# Fitting a nanobody to a Bacillaceae thioredoxin

A surface that mixes greasy side chains with charged ones sets a binder two competing tasks. It must cover the nonpolar groups closely, while leaving each charge either in water or beside a suitable partner. The target here, a thioredoxin from Bacillaceae, presents such a surface to a nanobody of 122 residues.

Target sequence: MSLNSWFDKGMTFGEYVDSMSVNKEQLQYIYNEVSIPEDTAQKLSSLKEKNWKVVALTADWCGDALLNVPVIQKMAEIANIDTRFLIRDENLELMDQYLTNGKSRSIPIFIFMDTEGKEVKVWGPRSEQVEGLVSEMKKDFPAKDDPNFQEKQTAVLKTIRETFVENKALWSSVIESVEQKFLS

Starting nanobody: QVQLQESGGGLVQAGDSLRLSCTTSGSTSSIEFMGWFRQAPGEEREFGASIFWDGSTNYADSVKGRFTISRDNAKNTVYLQMNSLKAEDTAVYYCAALLWDSDDIFIGTRYWGQGTQVTVSS

The two are predicted to dock like this:
């Protein structure tokens, strides 16, 4: 199946948001509140003539998707990049072509293509700054044999999600990472 | 690594009540939430109700006030109490669980049961 065919299968951003069973309000908050710096917006506007499209592999439960989908959607709107969203678990044939480190079905993954459906850029799942934060917070995870493992894991994951929603420096790190990917 | 088994489906009349059960087995220690989804013939699967590890619940507008999700941790079972059933509630009801990957805390896997048929006759 071509990337154009995968794109055509995907939901629009509005359809994706409507389909969400978790994290919906937090995603909408980030989308509404993120502000793309003027100099970045000018650079993104230079991409309008390329007529890129993007298909993203995502899921509503994913904290990285909660952060990155709304930020990148806002950037894509400025760049006139048409966006579509695929649920990872329903599209494993595509997901397994875009494994992180050749092993992990990490999401979100954004697959940018030209009008002929040829891959031009791939971004995800995280900016370097967010990866550093996640690696540090993983040190707080309980041992798997901890009698309170689920309680402690849930608390760490909740804290990470709250940080993604509240810490706008992380939003800026996503903007910078995506800008660098587009202009490299 | 987790198995989900639904029970309690059947044929009922409009206005009746029905209780679905979903029992989990296997590696259940990393379940973030469990829920019920439903799929009518020719339609997309839609969210019905969910219950998170911390006990919080969510409901789709179409079932809010009529359906109640609950959990019995001692039995590893989640229930969906469906009251005031309508013909439009006719669907296959799927139990679902989200589990976090033990090695990558942001990678989840959603597991599904095989579904149980609920048919509401008018």
């Amino acid at each position: 199946m071509s990337l154009n065919s995968w794109f055509d299968k995907g939901m629009t951003f509005g359809e994706y948001v409507d389909s969400m069973s978790v994290n919906k309000e937090q995603l909408q908050y980030i989308y509404n509140e993120v502000s793309i710096p003027e100099d970045t917006a000018q650079k993104l506007s230079s991409l309008k003539e390329k007529n890129w499209k993007v298909v993203a592999l995502t899921a509503d439960w994913c904290g990285d998707a909660l952060l990155n989908v709304p930020v990148i959607q806002k950037m894509a709107e400025i760049a006139n990049i048409d966006t579509r969203f695929l649920i990872r678990d329903e599209n494993l044939e595509l997901m397994d072509q875009y494994l992180t480190n050749g092993k992990s079905r990490s999401i979100p993954i954004f697959i940018f293509m030209d009008t002929e459906g040829k891959e031009v850029k791939v971004w995800g799942p995280r900016s370097e700054q967010v990866e550093g934060l996640v690696s540090e917070m993983k040190k707080d995870f309980p041992a798997k044999d901890d009698p309170n493992f689920q309680e402690k894991q849930t608390a760490v994951l909740k804290t990470i999600r709250e940080t993604f929603v509240e810490n706008k420096a992380l939003w800026s790190s996503v903007i910078e990472s995506v800008e660098q990917k587009f202009l490299s | 690594q987790v198995q989900l088994q639904e029970s309690g489906g059947g044929l009922v009349q409009a206005g009746d009540s029905l209780r679905l059960s979903c029992t989990t087995s296997g590696s259940t220690s990393s379940i973030e939430f469990m829920g019920w989804f439903r799929q009518a013939p020719g339609e997309e699967r839609e969210f019905g109700a969910s219950i998170f590890w911390d006990g919080s619940t969510n409901y789709a507008d179409s079932v809010k006030g009529r359906f109640t999700i609950s959990r019995d941790n001692a039995k590893n079972t989640v229930y969906l109490q469906m009251n005031s059933l309508k013909a439009e509630d006719t669907a296959v009801y799927y139990c679902a669980a989200l589990l976090w990957d033990s090695d990558d805390i942001f990678i989840g896997t959603r597991y599904w049961g095989q579904g149980t048929q609920v048919t509401v006759s008018s």

All structures and outcomes below are computed, and none rests on a laboratory measurement. Residues are numbered sequentially along each chain, with no antibody numbering scheme.

At the start, the binder's third loop, CDR3, supplies much of the interface. Its W100 rests on the target's W61, Q153 and L157, its F106 meets the target's V134, L157 and I160, and its R110 forms a salt bridge with the target's D60. Each mutant is made from, and compared with, the best design so far, called the working design.

## G108→R

Should G108→R count as a downgrade in predicted binding? Yes, it is a downgrade, and the starting design stays.

In CDR3, G108 makes a backbone hydrogen bond to the target's R88. With arginine there, the binder cannot be placed reliably. A long, positive side chain beside another arginine could cause repulsion or crowding, though there is no trustworthy structure to confirm either.

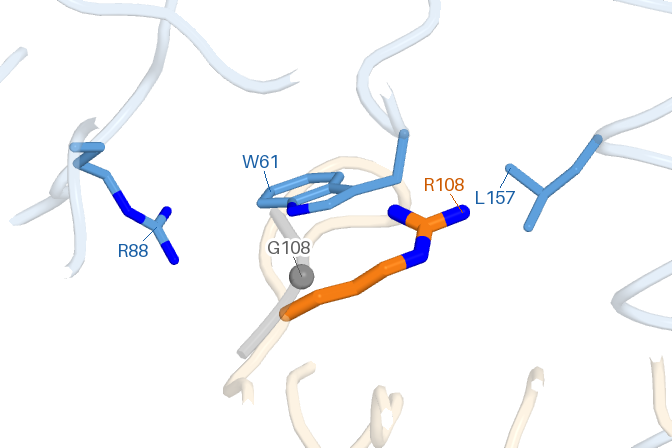
G108→R with the target's W61, R88 and L157; in the close-ups, the old side chain is gray, the new one orange and the target's residues blue. These views use one predicted model apiece and draw its polar contacts as dashes; the text follows the consensus of the predictions, so the two can differ.

## S30→N + R110→T

With S30→N + R110→T, would the modelled complex be more or less stable? More stable, so both swaps enter the working design.

In CDR1, S30 only grazes the target's Q150, whereas N30 lies against the target's F149. In CDR3, R110 gives up its salt bridge to the target's D60, and the compact T110 hydrogen-bonds to the target's R88 and D89, also resting against the latter.

The binder shifts, bringing its F33 onto the target's W61 and its F37 onto the target's D89 and E90. Among the losses is the salt bridge from binder E32 to target R161. Because the swaps arrive together, neither can claim the gain alone.

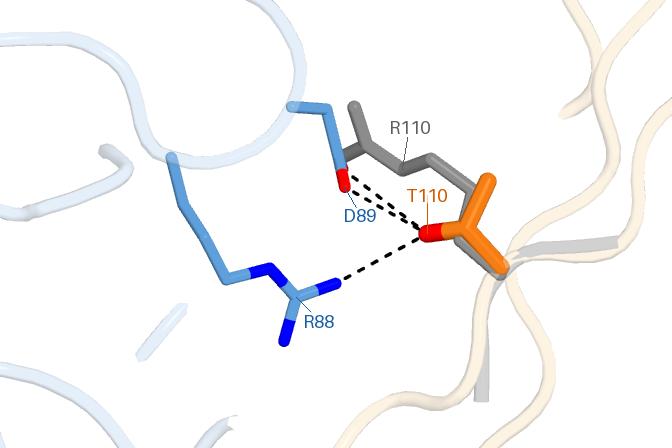
R110→T with the target's R88 and D89, the old binder laid onto the new pose.

## F52→V

Is it true or false that F52→V is predicted to outperform the working design? False: it underperforms by a wide margin and is dropped.

F52, in CDR2, makes only glancing contact with the target's S21, yet the valine mutant has no dependable binding position. So slight a contact does not explain the loss. The ring may help support the binder's own loops in this design.

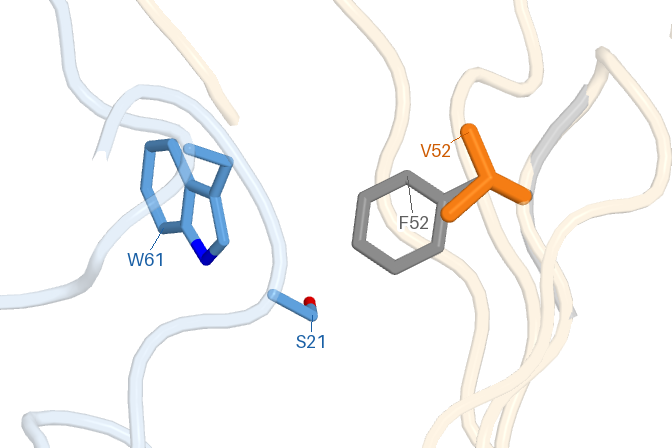
F52→V laid onto the earlier design's pose, with the target's S21 and W61.

## F106→Y

What consequence is F106→Y expected to have for binding? Predicted binding becomes much weaker, and the swap is set aside.

F106 of CDR3 now occupies a pocket formed by the target's G63, D64, L157, I160, R161 and F164. Tyrosine adds just a hydroxyl, but no convincing complex emerges. The pocket may lack room for that group, or a well-placed partner to replace the water it would shed.

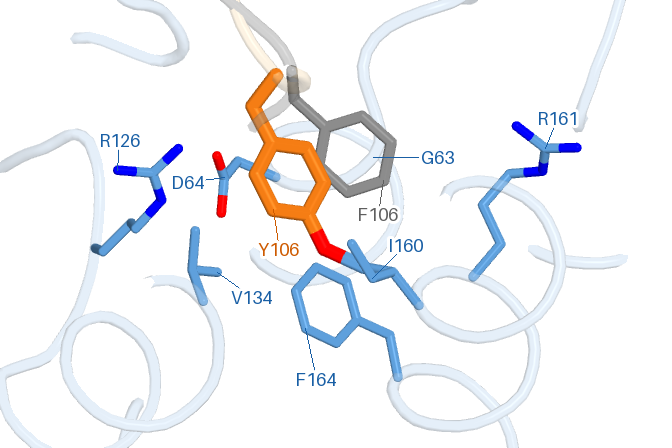
F106→Y with target residues including D64, V134, I160 and F164.

## F106→L

Does F106→L bring about stronger predicted binding? Yes, it does, and L106 joins the working design.

Leucine keeps the ring's contacts with the target's D64, I160 and F164, leaves G63, L157 and R161, and reaches V134. Elsewhere, binder I107 settles against target S106 and binder W112 against target D89. The gain comes despite a lost salt bridge between binder D103 and target K144, and despite binder D104 approaching the like-charged target E131. A smaller side chain that is still nonpolar plausibly lets the loop seat more comfortably.

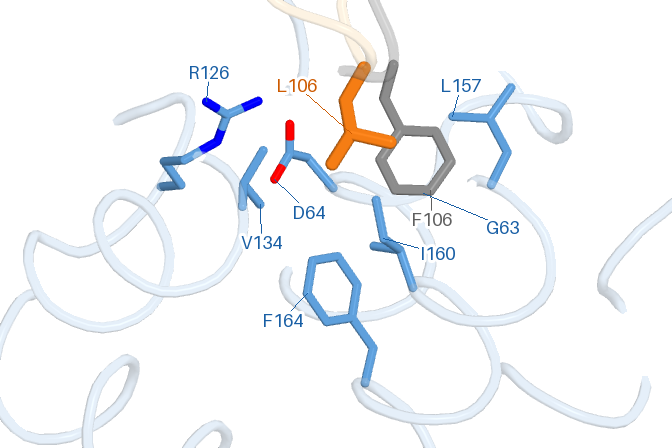
F106→L with target residues including D64, V134, L157, I160 and F164.

## F52→R

How would you characterise the computed effect of F52→R on binding? Strongly unfavourable, so the working design keeps its phenylalanine.

At this stage, binder F52 rests against the target's V22. With arginine, the binder's placement becomes uncertain. Trading a nonpolar contact for a charge may be costly while the loops are arranged this way, but that is only an inference.

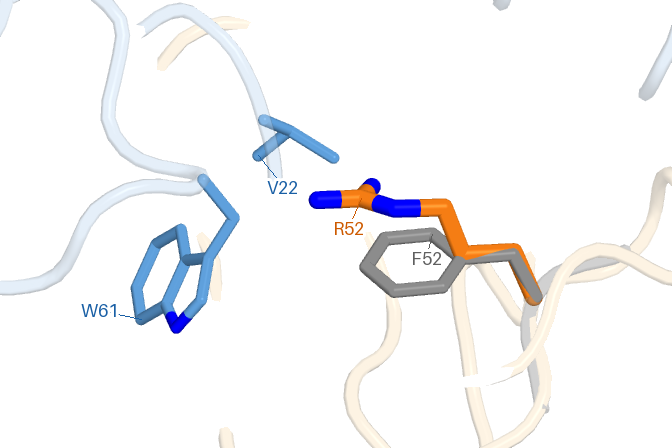
F52→R laid onto the earlier design's pose, with the target's V22 and W61.

## I31→E

Would I31→E be a step down in predicted binding? Yes, a large one, and it is not kept.

Both residues make the same backbone hydrogen bond from CDR1 to the target's Q150, so that bond cannot explain the result. The binder shifts, however. Its E32 regains the salt bridge to target R161, and its F47 and N58 meet target S21. Meanwhile, its N30 leaves target F149, its F37 leaves target D89, and its F47 loses a backbone hydrogen bond to target E90. The new charge appears to favour a poorer overall placement, which a restored salt bridge does not rescue.

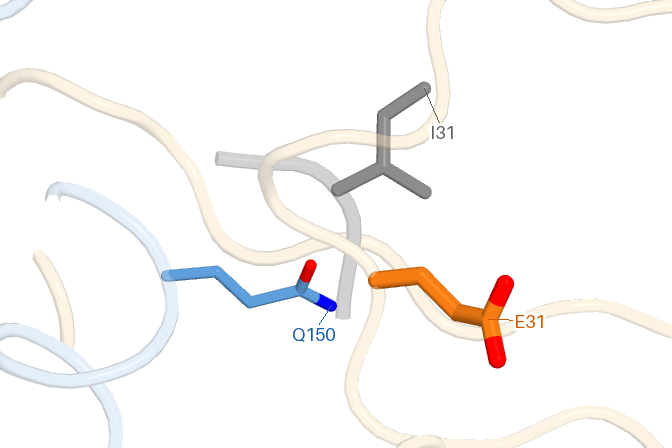
I31→E with the target's Q150.

## G108→L

If G108→L goes into the binder, is the complex expected to be more or less stable? More stable, and the swap is carried forward.

L108 preserves the backbone hydrogen bond to the target's R88 and adds a side chain that lies against the target's W61. The binder's neighbouring I107 also gains contact with W61 and with the target's own I107, although binder L98 leaves W61 and binder L106 leaves target V134.

Leucine probably covers tryptophan surface that glycine cannot reach. That suggests arginine's earlier trouble lies in its charge or shape more than its bulk, though the two swaps enter different designs.

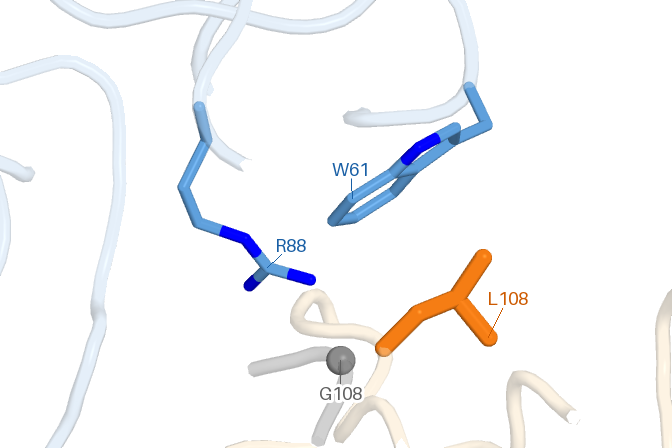
G108→L with the target's W61 and R88.

## T110→R

True or false: would T110→R beat the working design in modelled binding? False. It falls far short, and threonine stays.

Restoring the original arginine removes the threonine that hydrogen-bonds to the target's R88 and D89, and no reliable arrangement takes its place. Arginine may be too long for this spot, and would bring positive charge near R88. Since binder N30 is untouched, this mutant shows that T110 matters in its own right in the working design.

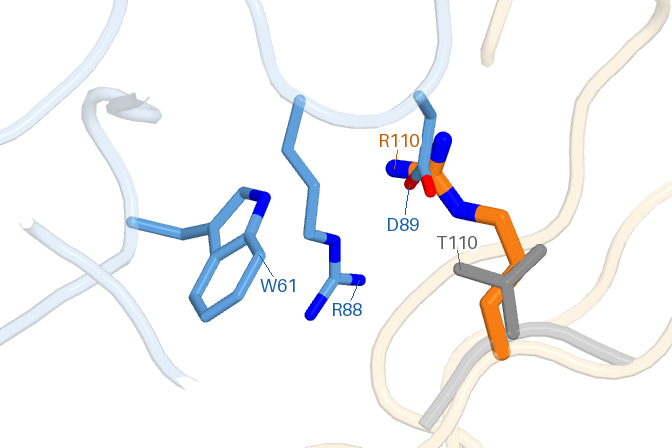
T110→R laid onto the earlier design's pose, with the target's W61, R88 and D89.

## W100→L

What does W100→L do to predicted binding? It weakens it, so tryptophan is retained.

W100 of CDR3 spans the target's W61, Q153 and L157. Leucine keeps Q153 and finds the target's F141, but reaches neither W61 nor L157. Binder I107 also loses W61. New hydrogen bonds from binder E32 to target Q153 and from binder W53 to target T154 do not make up the difference. The broad indole ring seems to bridge a gap that leucine cannot.

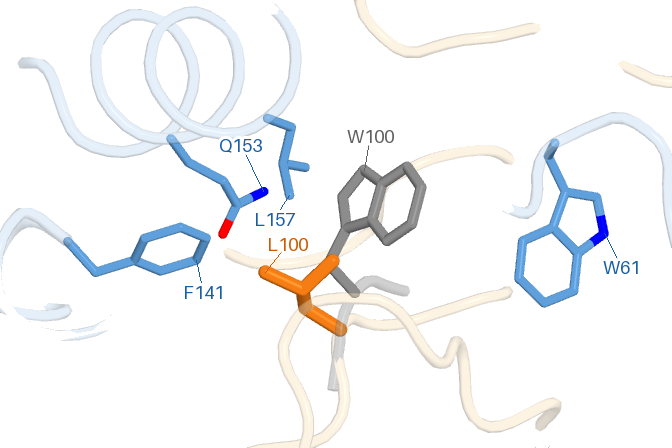
W100→L with the target's W61, F141, Q153 and L157.

## D103→W

Does D103→W strengthen binding in the model? No, predicted binding weakens, and the mutant is discarded.

D103, in CDR3, makes a backbone hydrogen bond to the target's K138. Tryptophan loses the bond and merely brushes that lysine, although binder W53 gains contact with target T154 and binder L106 with target V134. A small acidic residue probably suits the lysine's surroundings better than a large ring with little to lie against.

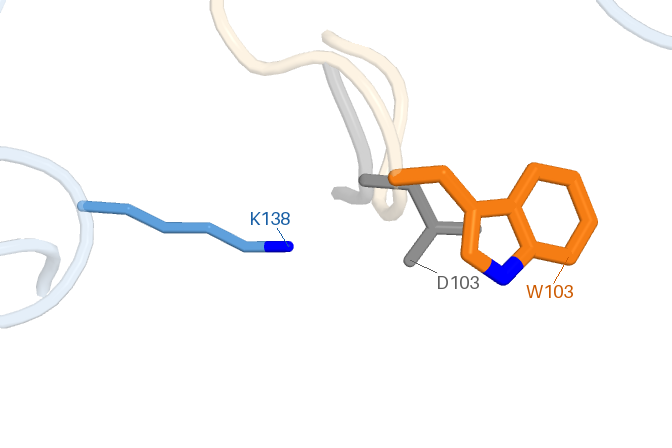
D103→W with the target's K138.

## L106→V

How is the predicted effect of L106→V best described? As very unfavourable: modelled binding suffers badly, and leucine stays.

L106 reaches the target's I160 and F164. In the mutant, the binder adopts a different pose, with V106 against the target's W61 instead. Valine is shorter and branches next to the backbone, so it may be unable to anchor the loop in the pocket. Being nonpolar is apparently not enough here.

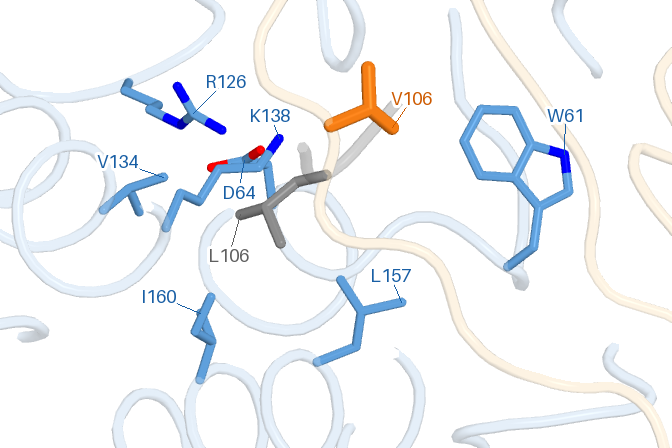
L106→V with target residues including W61, V134, L157 and I160.

## N30→H

Should N30→H be considered a predicted downgrade? No, it is essentially a lateral move, and the working design keeps N30.

Histidine lies against the target's F149 as asparagine does, and binder L106 picks up target V134 without a clear benefit. This CDR1 position seems to accept either polar side chain, with no extra reward for a ring.

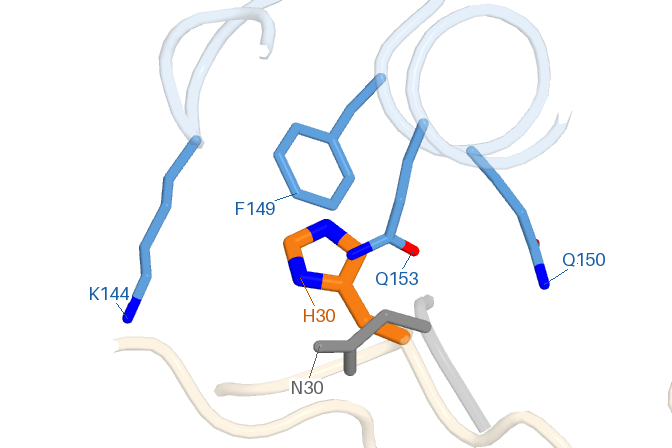
N30→H with the target's K144, F149, Q150 and Q153.

## W100→T

Would W100→T make the computed complex more or less stable? Less stable, so the swap is left behind.

Threonine touches the target's F141 and Q153 and hydrogen-bonds to the latter, but gives up W61 and L157. Around it, contacts change hands: binder L98 gains target W61 as binder I107 loses it, and binder L106 gains target V134 as binder I105 loses it. Both a nonpolar and a polar replacement now fall short, which points to tryptophan's size and flat shape as the useful features.

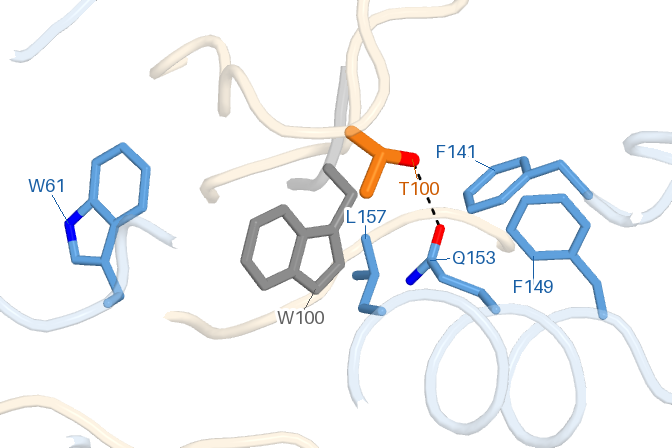
W100→T with the target's W61, F141, F149, Q153 and L157.

## T110→H

Is it true that T110→H is expected to bind better than the working design? No, it is expected to bind far worse and is rejected.

Histidine still touches and hydrogen-bonds to the target's D89, but loses the bond to R88. The pose shifts, taking binder F33 off target W61 and binder F37 off target D89. Separating the like charges of binder E44 and target E93 does not compensate. Together with the arginine result, this suggests a tight spot suited to a small side chain that can both donate and accept hydrogen bonds.

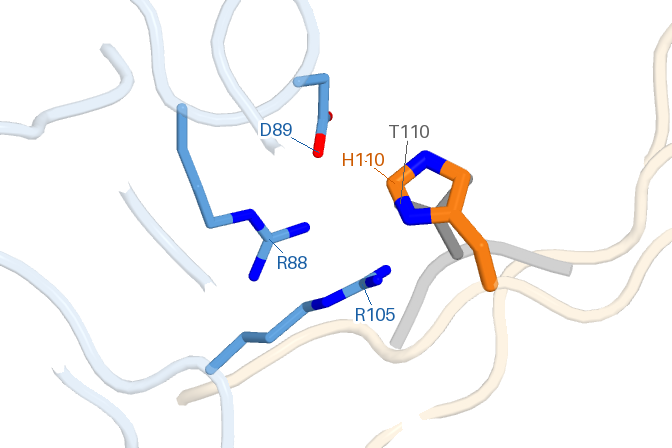
T110→H with the target's R88, D89 and R105.

## I105→L + L106→M

What follows for predicted binding from I105→L + L106→M? It is about unchanged, and neither swap is adopted.

In CDR3, L105 keeps isoleucine's contacts with the target's K138 and F141 but loses V134. M106 holds the target's I160 and F164 and adds G63, D64 and V134. Elsewhere, binder S102 loses its backbone hydrogen bond to target K138, and binder I107 leaves target W61. Gains and losses may cancel, but the effect of either swap alone is unknown.

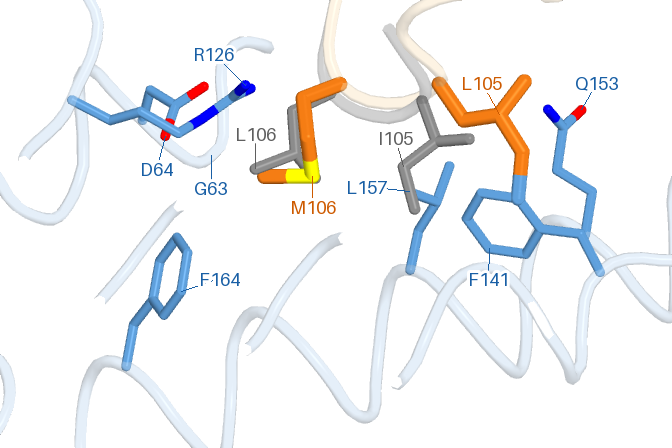
I105→L + L106→M with target residues including G63, D64, F141 and F164.

## F52→R with L108 present

Does F52→R give stronger predicted binding than the present working design? Yes, this time it does, and R52 is kept.

F52 now only skims the target's V22, and arginine barely reaches the target's T154. Farther away, binder S29 gains a hydrogen bond to the backbone of target K144, and binder L106 regains target V134.

The same swap fares very badly in the earlier design, which differs only in having glycine at position 108. Perhaps L108 steadies the interface so that the phenylalanine is no longer needed. Arginine's own faint contact does not explain the gain.

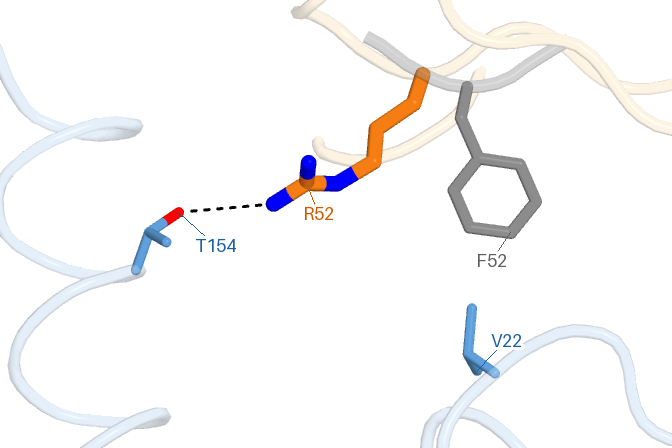
F52→R with the target's V22 and T154.

## N30→L

How would you characterise the effect of N30→L on modelled binding? Unfavourable: it suffers, and asparagine remains.

Leucine keeps contact with the target's F149 and adds K144, but binder S29 loses its hydrogen bond to that lysine's backbone. Binder T110 and W112 also stop packing against target D89. Given histidine's earlier tie, a polar residue here may better preserve the arrangement of CDR1.

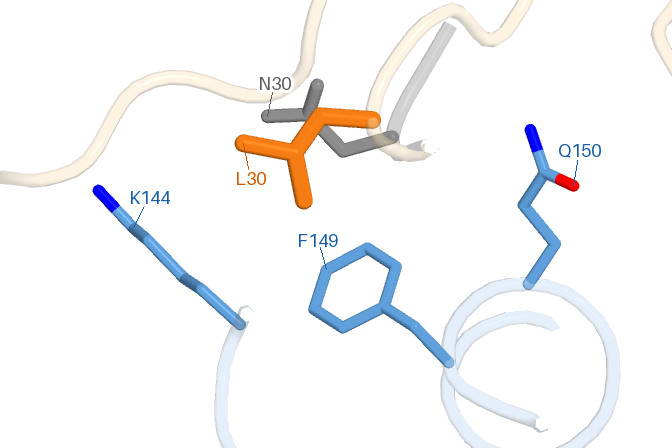
N30→L with the target's K144, F149 and Q150.

## The resulting design

The best design overall carries S30→N + F52→R + F106→L + G108→L + R110→T. It is predicted to bind far better than the starting nanobody, and its interface is modelled with confidence.

Final sequence: QVQLQESGGGLVQAGDSLRLSCTTSGSTSNIEFMGWFRQAPGEEREFGASIRWDGSTNYADSVKGRFTISRDNAKNTVYLQMNSLKAEDTAVYYCAALLWDSDDILILTTYWGQGTQVTVSS

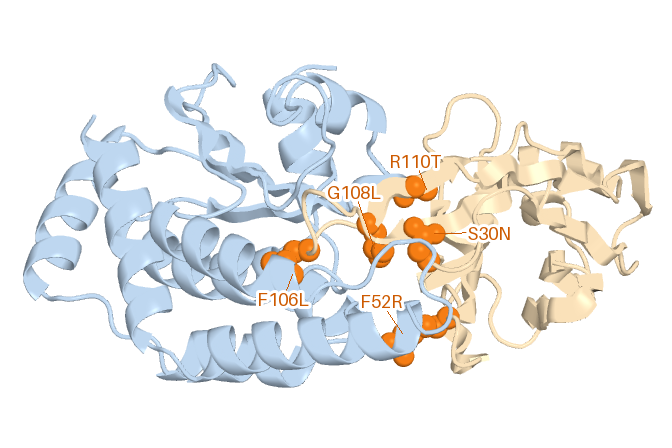
The whole final complex, with the target pale blue, the binder pale orange and the side chains that differ from the start as orange spheres.

## What this target wants from a binder

The predictions favour a CDR3 with nonpolar side chains of well-matched size. Tryptophan at binder position 100 spans the target's W61, F149, Q153 and L157. Leucine at 106 fits against the target's V134, I160 and F164, with methionine tolerated at least alongside binder L105. Leucine at 108 covers the target's W61 while its backbone bonds to R88.

Around that core, they favour compact polar residues on the binder: threonine at 110 for the target's R88 and D89, aspartate at 103 beside the target's K138, and asparagine or histidine at 30 against the target's F149.

They disfavour leucine or threonine at binder position 100, tyrosine or valine at 106, and arginine or histidine at 110. Arginine at 108, glutamate at 31, tryptophan at 103 and leucine at 30 also lower predicted binding where tried. Arginine at 52 is favoured only with L108 in place, so a swap is best judged in the design that will carry it.